User: What surface of the target does the binder cover?

Model: It covers a helical patch and neighboring loops on an iron-molybdenum cofactor-binding protein from a Candidatus Bathyarchaeota archaeon. All structures and binding effects here are computed, not measured.

User: The target sequence is: MRIAIPTEGKRKLSNKVADTFSRTSKFTIVTIKDSKIDSVELISNPGETPERGAGPLAARALKENNVDLVLTGEMGPGAKNILDALNIEIKLVEQGKSVKEVVSPYIESG

The starting 90-residue minibinder, our first parent, is: SNSEEEEESFYEEFSEEREIFDEIMEKVLREKLKELKGKSPEEAVEEIRKFLRKQRLVFMLYVLEVMKERGASEEVMIRVFRRQFPDLFQ

Predicted structure:
């Protein structure tokens, strides 16, 4: 299972969930296998800078990266509808939590 | 009226976003076609019709949200929606 979290920083698991989805600078992608973190990647979000089409561009990038689930602090209805059409699940999480914190339900707890 | 001209200008403005959306949906459609190989032609056509109608609606909702953010009147927004989905208003 591949999880994408909108983030702004250069860190991986310690990055904070960003305030926005479509115009975040990066997505942190956490791959989970057998209830364990298999890899953590950063990708640049092509939706960050264009004047138009942030939602479609972000959604395309996530689909191209085989994302199954988005954990985000907010989601506009346009972007939500596009991700739904791509069969990408969306779950709202608290802004300002770390990537590690928001992915913890998907890994083996202690 | 001037509302019709304004409405058409907004729709044409979204042509670049439409191209990105269509590219994405083509990939989804190709996966859908693989799922349909075991179905009757009648079932496959119905599934494709539902898919295409849903994708048109998804893009229209995106356009309406951007129009609202840019201050388009509710009247213009409704007119654009009716033009794309006239069967919902009969």
């Amino acid at each position: 299972m591949r999880i994408a979290i909108p983030t702004e920083g250069k860190r991986k698991l310690s990055n904070k969930v960003a305030d926005t989805f479509s115009r975040t600078s990066k997505f942190t992608i956490v791959t989970i296998k057998d209830s364990k973190i298999d890899s953590v990647e950063l990708i640049s979000n092509p939706g960050e800078t264009p004047e138009r089409g942030a939602g479609p561009l972000a959604a395309r990038a996530l689909k191209e990266n085989n994302v199954d689930l988005v954990l985000t602090g907010e989601m506009g209805p346009g972007a939500k509808n596009i991700l739904d059409a791509l069969n990408i699940e969306i779950k709202l999480v608290e802004q300002g939590k770390s990537v590690k914190e928001v992915v913890s339900p998907y890994i083996e707890s202690g | 009226s001037n509302s019709e001209e304004e409405e058409e200008s907004f729709y044409e403005e979204f042509s670049e976003e439409r191209e990105i959306f269509d590219e994405i949906m083509e990939k989804v459609l190709r996966e859908k076609l693989k799922e349909l190989k075991g179905k009757s032609p009648e079932e496959a056509v119905e599934e494709i019709r539902k898919f295409l109608r849903k994708q048109r609606l998804v893009f229209m909702l995106y356009v309406l949200e951007v129009m609202k953010e840019r201050g388009a009147s509710e009247e213009v927004m409704i007119r654009v929606f009716r033009r794309q989905f006239p069967d919902l208003f009969q």

Binder V28, in helix 1, rests against target L86. If V28A were the only difference from the parent, would binding remain the same?

Model: Yes, predicted binding stays about the same, so the parent stays. Alanine only grazes target A85 and L86, while binder E31 gains a salt bridge to target K63. Valine's contact seems dispensable.

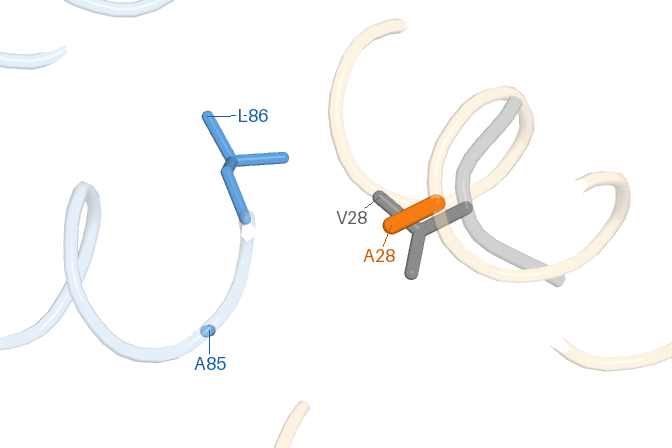
V28A beside target A85 and L86, with the old side chain gray, the new one orange and target residues blue. The close-ups each come from a single predicted structure, whose polar contacts are dashed; the text follows the consensus of the predictions, so the two can differ.

User: Binder Y62, in helix 2, lies against target P56 and I82. Should I prioritize Y62F?

Model: No, predicted binding falls, and the replacement is dropped. The candidate cannot be placed reliably on the target. Phenylalanine keeps the ring, so the hydroxyl may matter, though the contacts show no partner for it.

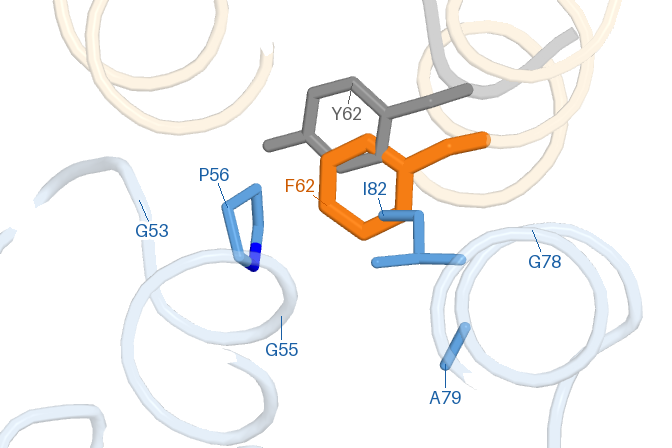
Y62F near target G53, P56, G78 and I82.

User: What would you expect from Y62R together with L61A, at a helix 2 leucine that just brushes target N81?

Model: Expect weaker binding, so neither is kept. The binding position is again uncertain. Arginine may be a poor substitute for a flat ring against proline, but its effect cannot be separated from the alanine's.

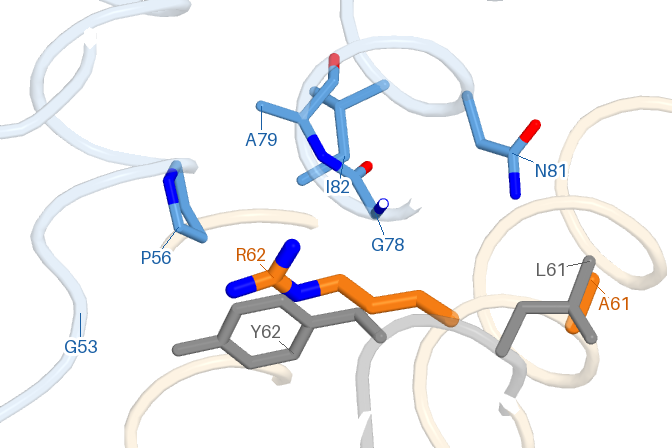
L61A and Y62R near target P56, N81 and I82.

User: Binder I24, in helix 1, contacts target R60 and L86. Say whether I24V raises binding.

Model: It doesn't; predicted binding is flat, and isoleucine stays. The modelled placement is unreliable, so it is unclear what the shorter valine touches.

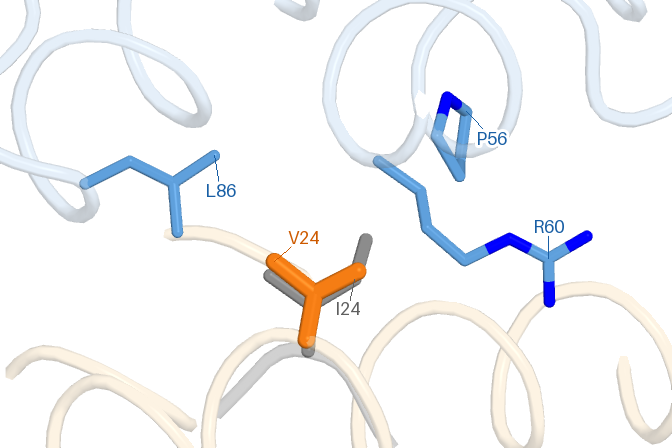
I24V near target P56, R60 and L86.

User: Binder I20, in helix 1, sits on target P56, L57 and R60, and Q55, in helix 2, skims target A85. With I20V and Q55M, would binding remain the same?

Model: No, it is predicted to increase, and this becomes the parent. Valine keeps isoleucine's partners, and methionine settles against target A85. Binder M25 leaves target A85 and L86, while binder E31 pairs with target K63. A nonpolar side chain plausibly suits alanine's methyl group, but neither replacement can claim the gain alone.

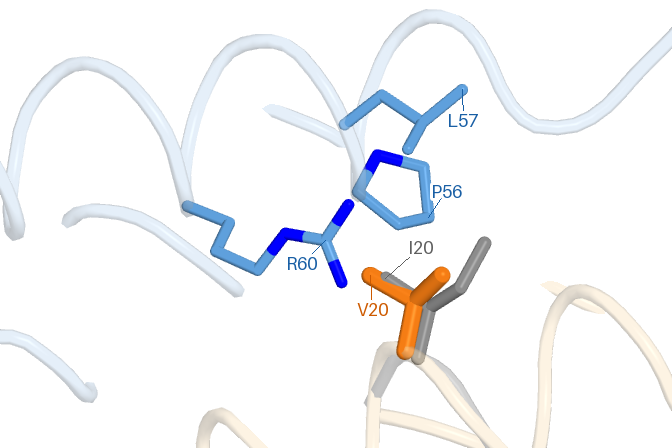
I20V beside target P56, L57 and R60.

User: Binder I24 still touches target R60 and L86, and E31, along the same helix, pairs with target K63. Should I prioritize I24Y with E31K?

Model: No, predicted binding falls sharply, and both are discarded. No dependable arrangement emerges. Tyrosine may crowd the site, and lysine would put like charges together; either could be responsible.

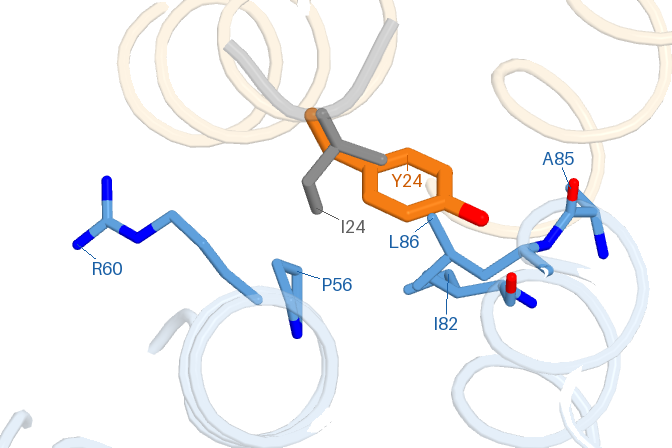
I24Y, overlaid on the parent's pose, near target P56, R60, I82 and L86.

User: Binder E65, in helix 2, touches target P77 and hydrogen-bonds to the backbone of target G78. What would you expect from E65M?

Model: Expect much weaker binding, so glutamate stays. The candidate's position is unresolved. Methionine cannot replace that hydrogen bond, which this parent may depend on.

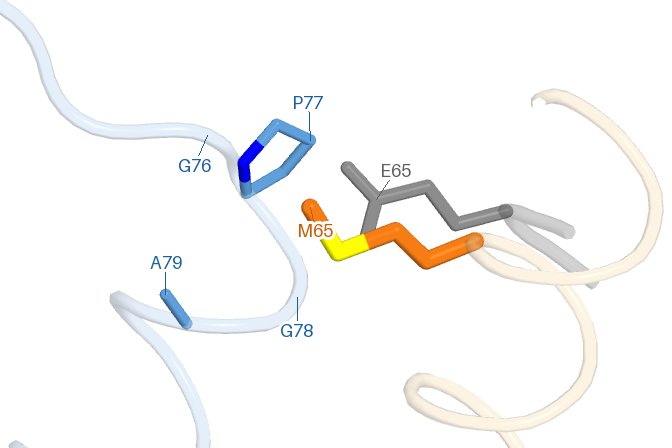
E65M, overlaid on the parent's pose, near target P77 and G78.

User: Binder E23, in helix 1, forms a salt bridge with target R60 but lies near the like-charged target E64. Its neighbor I24 meets target R60 and L86. Say whether E23D with I24M raises binding.

Model: It does in the prediction, and both carry forward. Aspartate keeps the salt bridge without the close approach to E64. Methionine reaches target P56, A59 and I82 as well as R60 and L86. Less repulsion and fuller packing by a flexible side chain could each contribute.

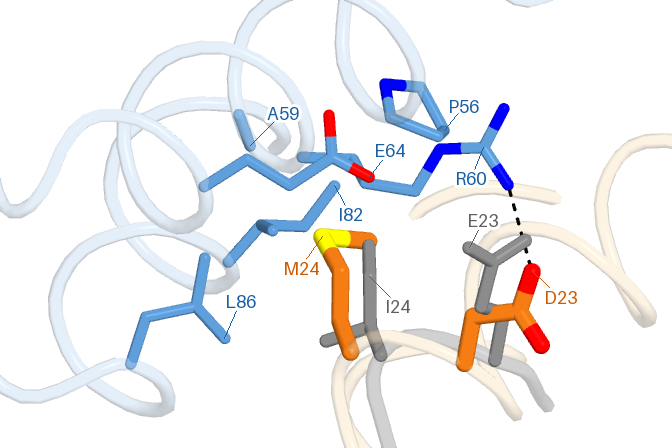
E23D and I24M among target P56, A59, R60, E64, I82 and L86.

User: Binder E17, in helix 1, has a salt bridge to target R52. With E17L, would binding remain the same?

Model: No, computed binding increases, making this the parent. Leucine rests on target P56, which binder M24 leaves. Binder S9 gains a hydrogen bond to target R52, and binder E13 loses its backbone hydrogen bond with that arginine. Nonpolar cover beside the loop may be worth more than this salt bridge.

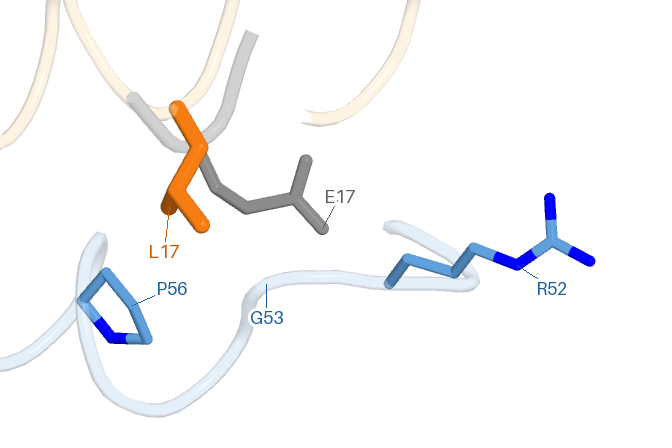
E17L near target R52, G53 and P56.

User: Binder V58, in helix 2, leans on target N81 and I82. Should I prioritize V58T?

Model: Yes, predicted binding rises, and threonine is kept. It contacts target I82 and A85, while binder M24 takes target P56 back from binder L17. Threonine resembles valine in shape but shows no new hydrogen bond, so the gain may reflect shifted packing.

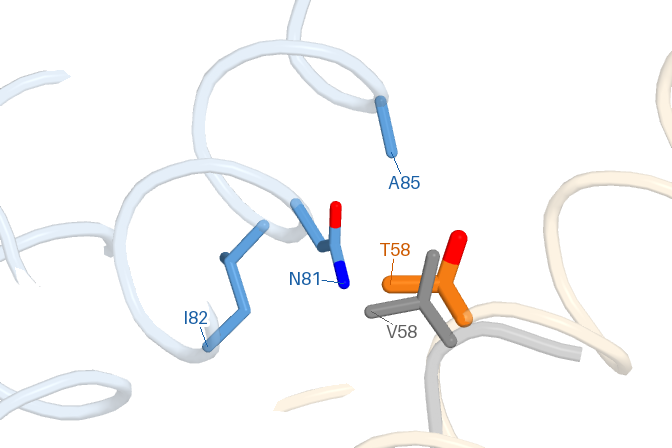
V58T beside target N81, I82 and A85.

User: Binder E31 pairs with target K63, while binder R70, in helix 2, lies near the similarly positive target R52. What would you expect from E31Q with R70W?

Model: Expect far weaker binding, so the parent stands. There is no trustworthy model of the complex. Glutamine gives up the salt bridge and tryptophan adds bulk, but their effects are not isolated.

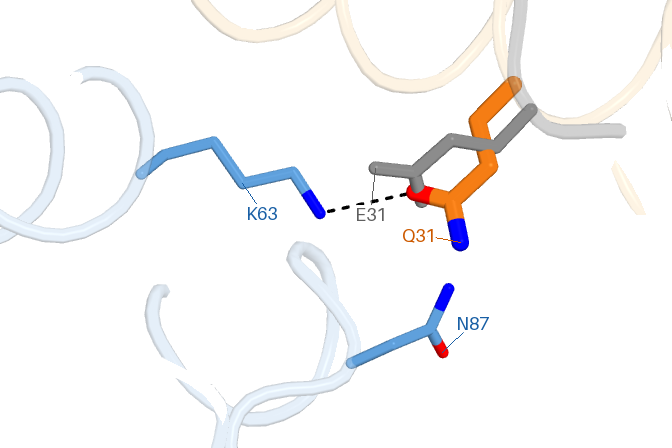
E31Q near target K63 and N87.

User: In the current parent, binder E65 only grazes target P77. Say whether E65M raises binding here.

Model: It doesn't; predicted binding is flat, and glutamate remains. Methionine lies against target P77 and G78. This parent lacks the earlier hydrogen bond to G78, which may explain why the same replacement now costs so little.

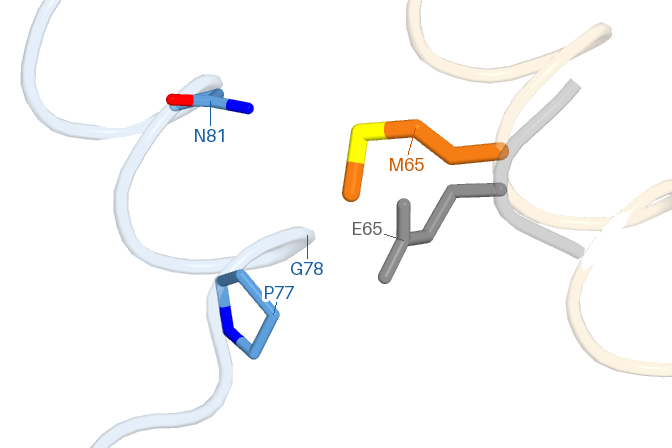
E65M near target P77, G78 and N81.

User: Binder V63, in helix 2, has no lasting contact with the target. With V63N, would binding remain the same?

Model: Yes, roughly, in the prediction, and the parent is unchanged. Asparagine also stays clear of the target, probably explaining the indifference, although binder K54 picks up contact with target D84.

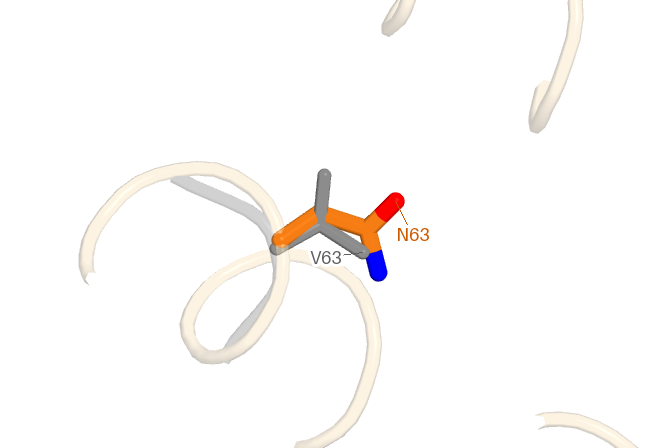
V63N, with no target residue close enough to draw.

User: Binder K54, in helix 2, rests on target A85. Should I prioritize K54H?

Model: No, predicted binding falls, so lysine stays. Histidine still touches A85, while binder D23 moves near the like-charged target E64. That repulsion, or losing a positive charge near target D84, might account for it.

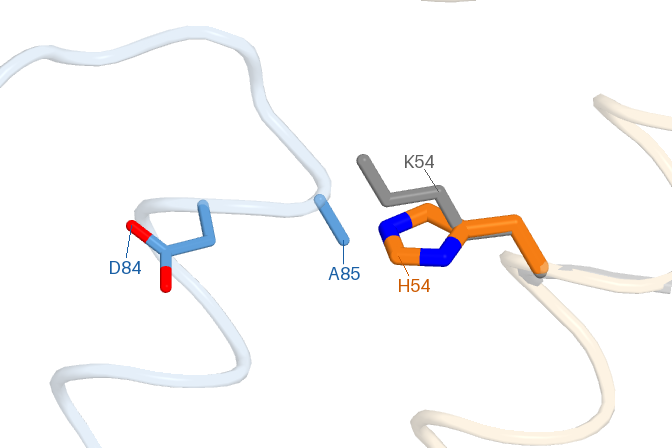
K54H beside target D84 and A85.

User: Binder E13, in helix 1, lies along target R52 and forms a salt bridge with it. What would you expect from E13V?

Model: Expect much weaker binding; the candidate is set aside. Valine touches R52 but cannot pair with its charge. Binder L17, V20 and F21 lose target G53, R60 and I82, respectively. Binder E35, K54 and T58 gain target N87, N81 and G78, evidently without compensating. The salt bridge probably anchors helix 1.

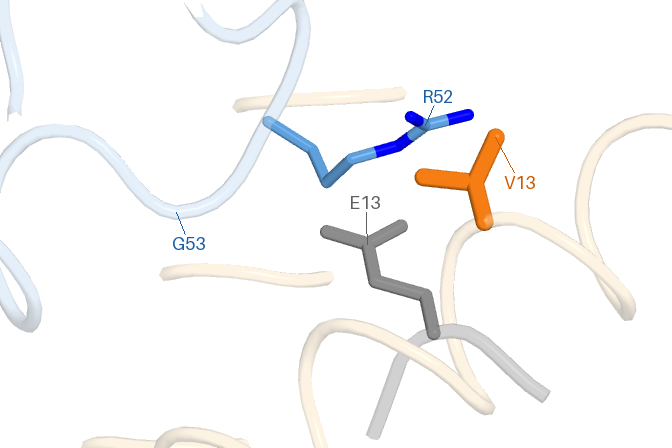
E13V near target R52 and G53.

User: Binder F51, in helix 2, makes no consistent target contact. Say whether F51V raises binding.

Model: It does, as modelled, and this becomes the parent. Valine stays off the target too. Binder M55 gains target L86 and binder R70 meets target R52, while binder M24 loses target P56. The effect is presumably indirect, and the contacts do not establish its cause.

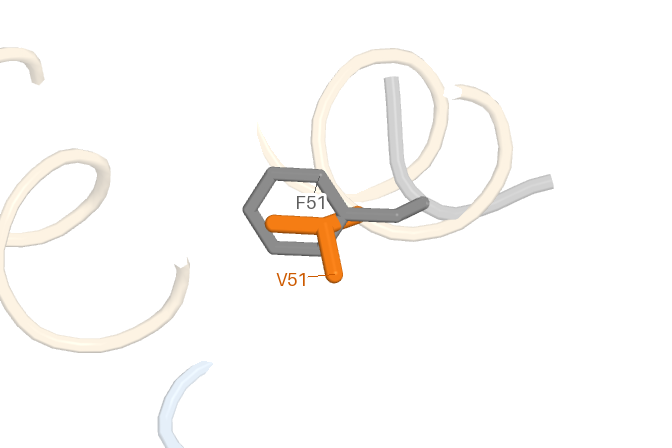
F51V, with no target residue close enough to draw.

User: Which design is best overall?

Model: That one, carrying E17L, I20V, E23D, I24M, F51V, Q55M and V58T. It is predicted to bind far better than the start, with a confidently modelled interface.

Its sequence is: SNSEEEEESFYEEFSELREVFDDMMEKVLREKLKELKGKSPEEAVEEIRKVLRKMRLTFMLYVLEVMKERGASEEVMIRVFRRQFPDLFQ

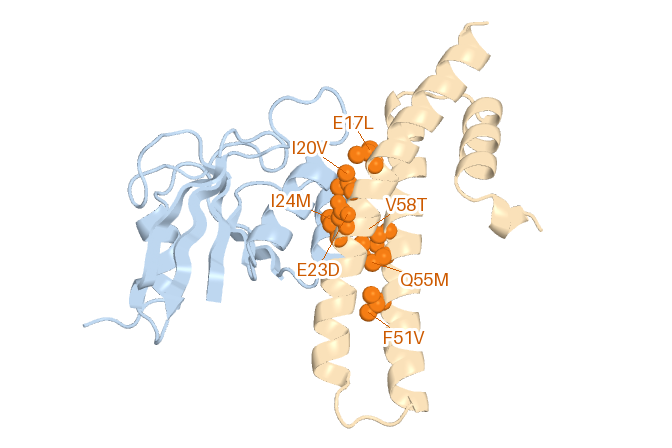
The final complex, with the target pale blue, the binder pale orange and side chains that differ from the start as orange spheres.

User: What does this target want from a binder?

Model: The predictions favor a nonpolar center flanked by acidic side chains. Binder V20, F21, M24 and M55 cover target P56, A59, I82, A85 and L86, supported by leucine at binder position 17, threonine at 58 and tyrosine at 62. Binder E13, D23 and E31 pair with target R52, R60 and K63, with the clearest evidence for E13. Lysine is preferred over histidine at binder 54, and valine over phenylalanine at 51.

They disfavor removing binder E13's charge, replacing Y62, or changing E65 while it bonds to the target backbone. Tyrosine at binder 24, tryptophan at 70 and losing the acid at 31 also warrant caution, though each appears only alongside another replacement.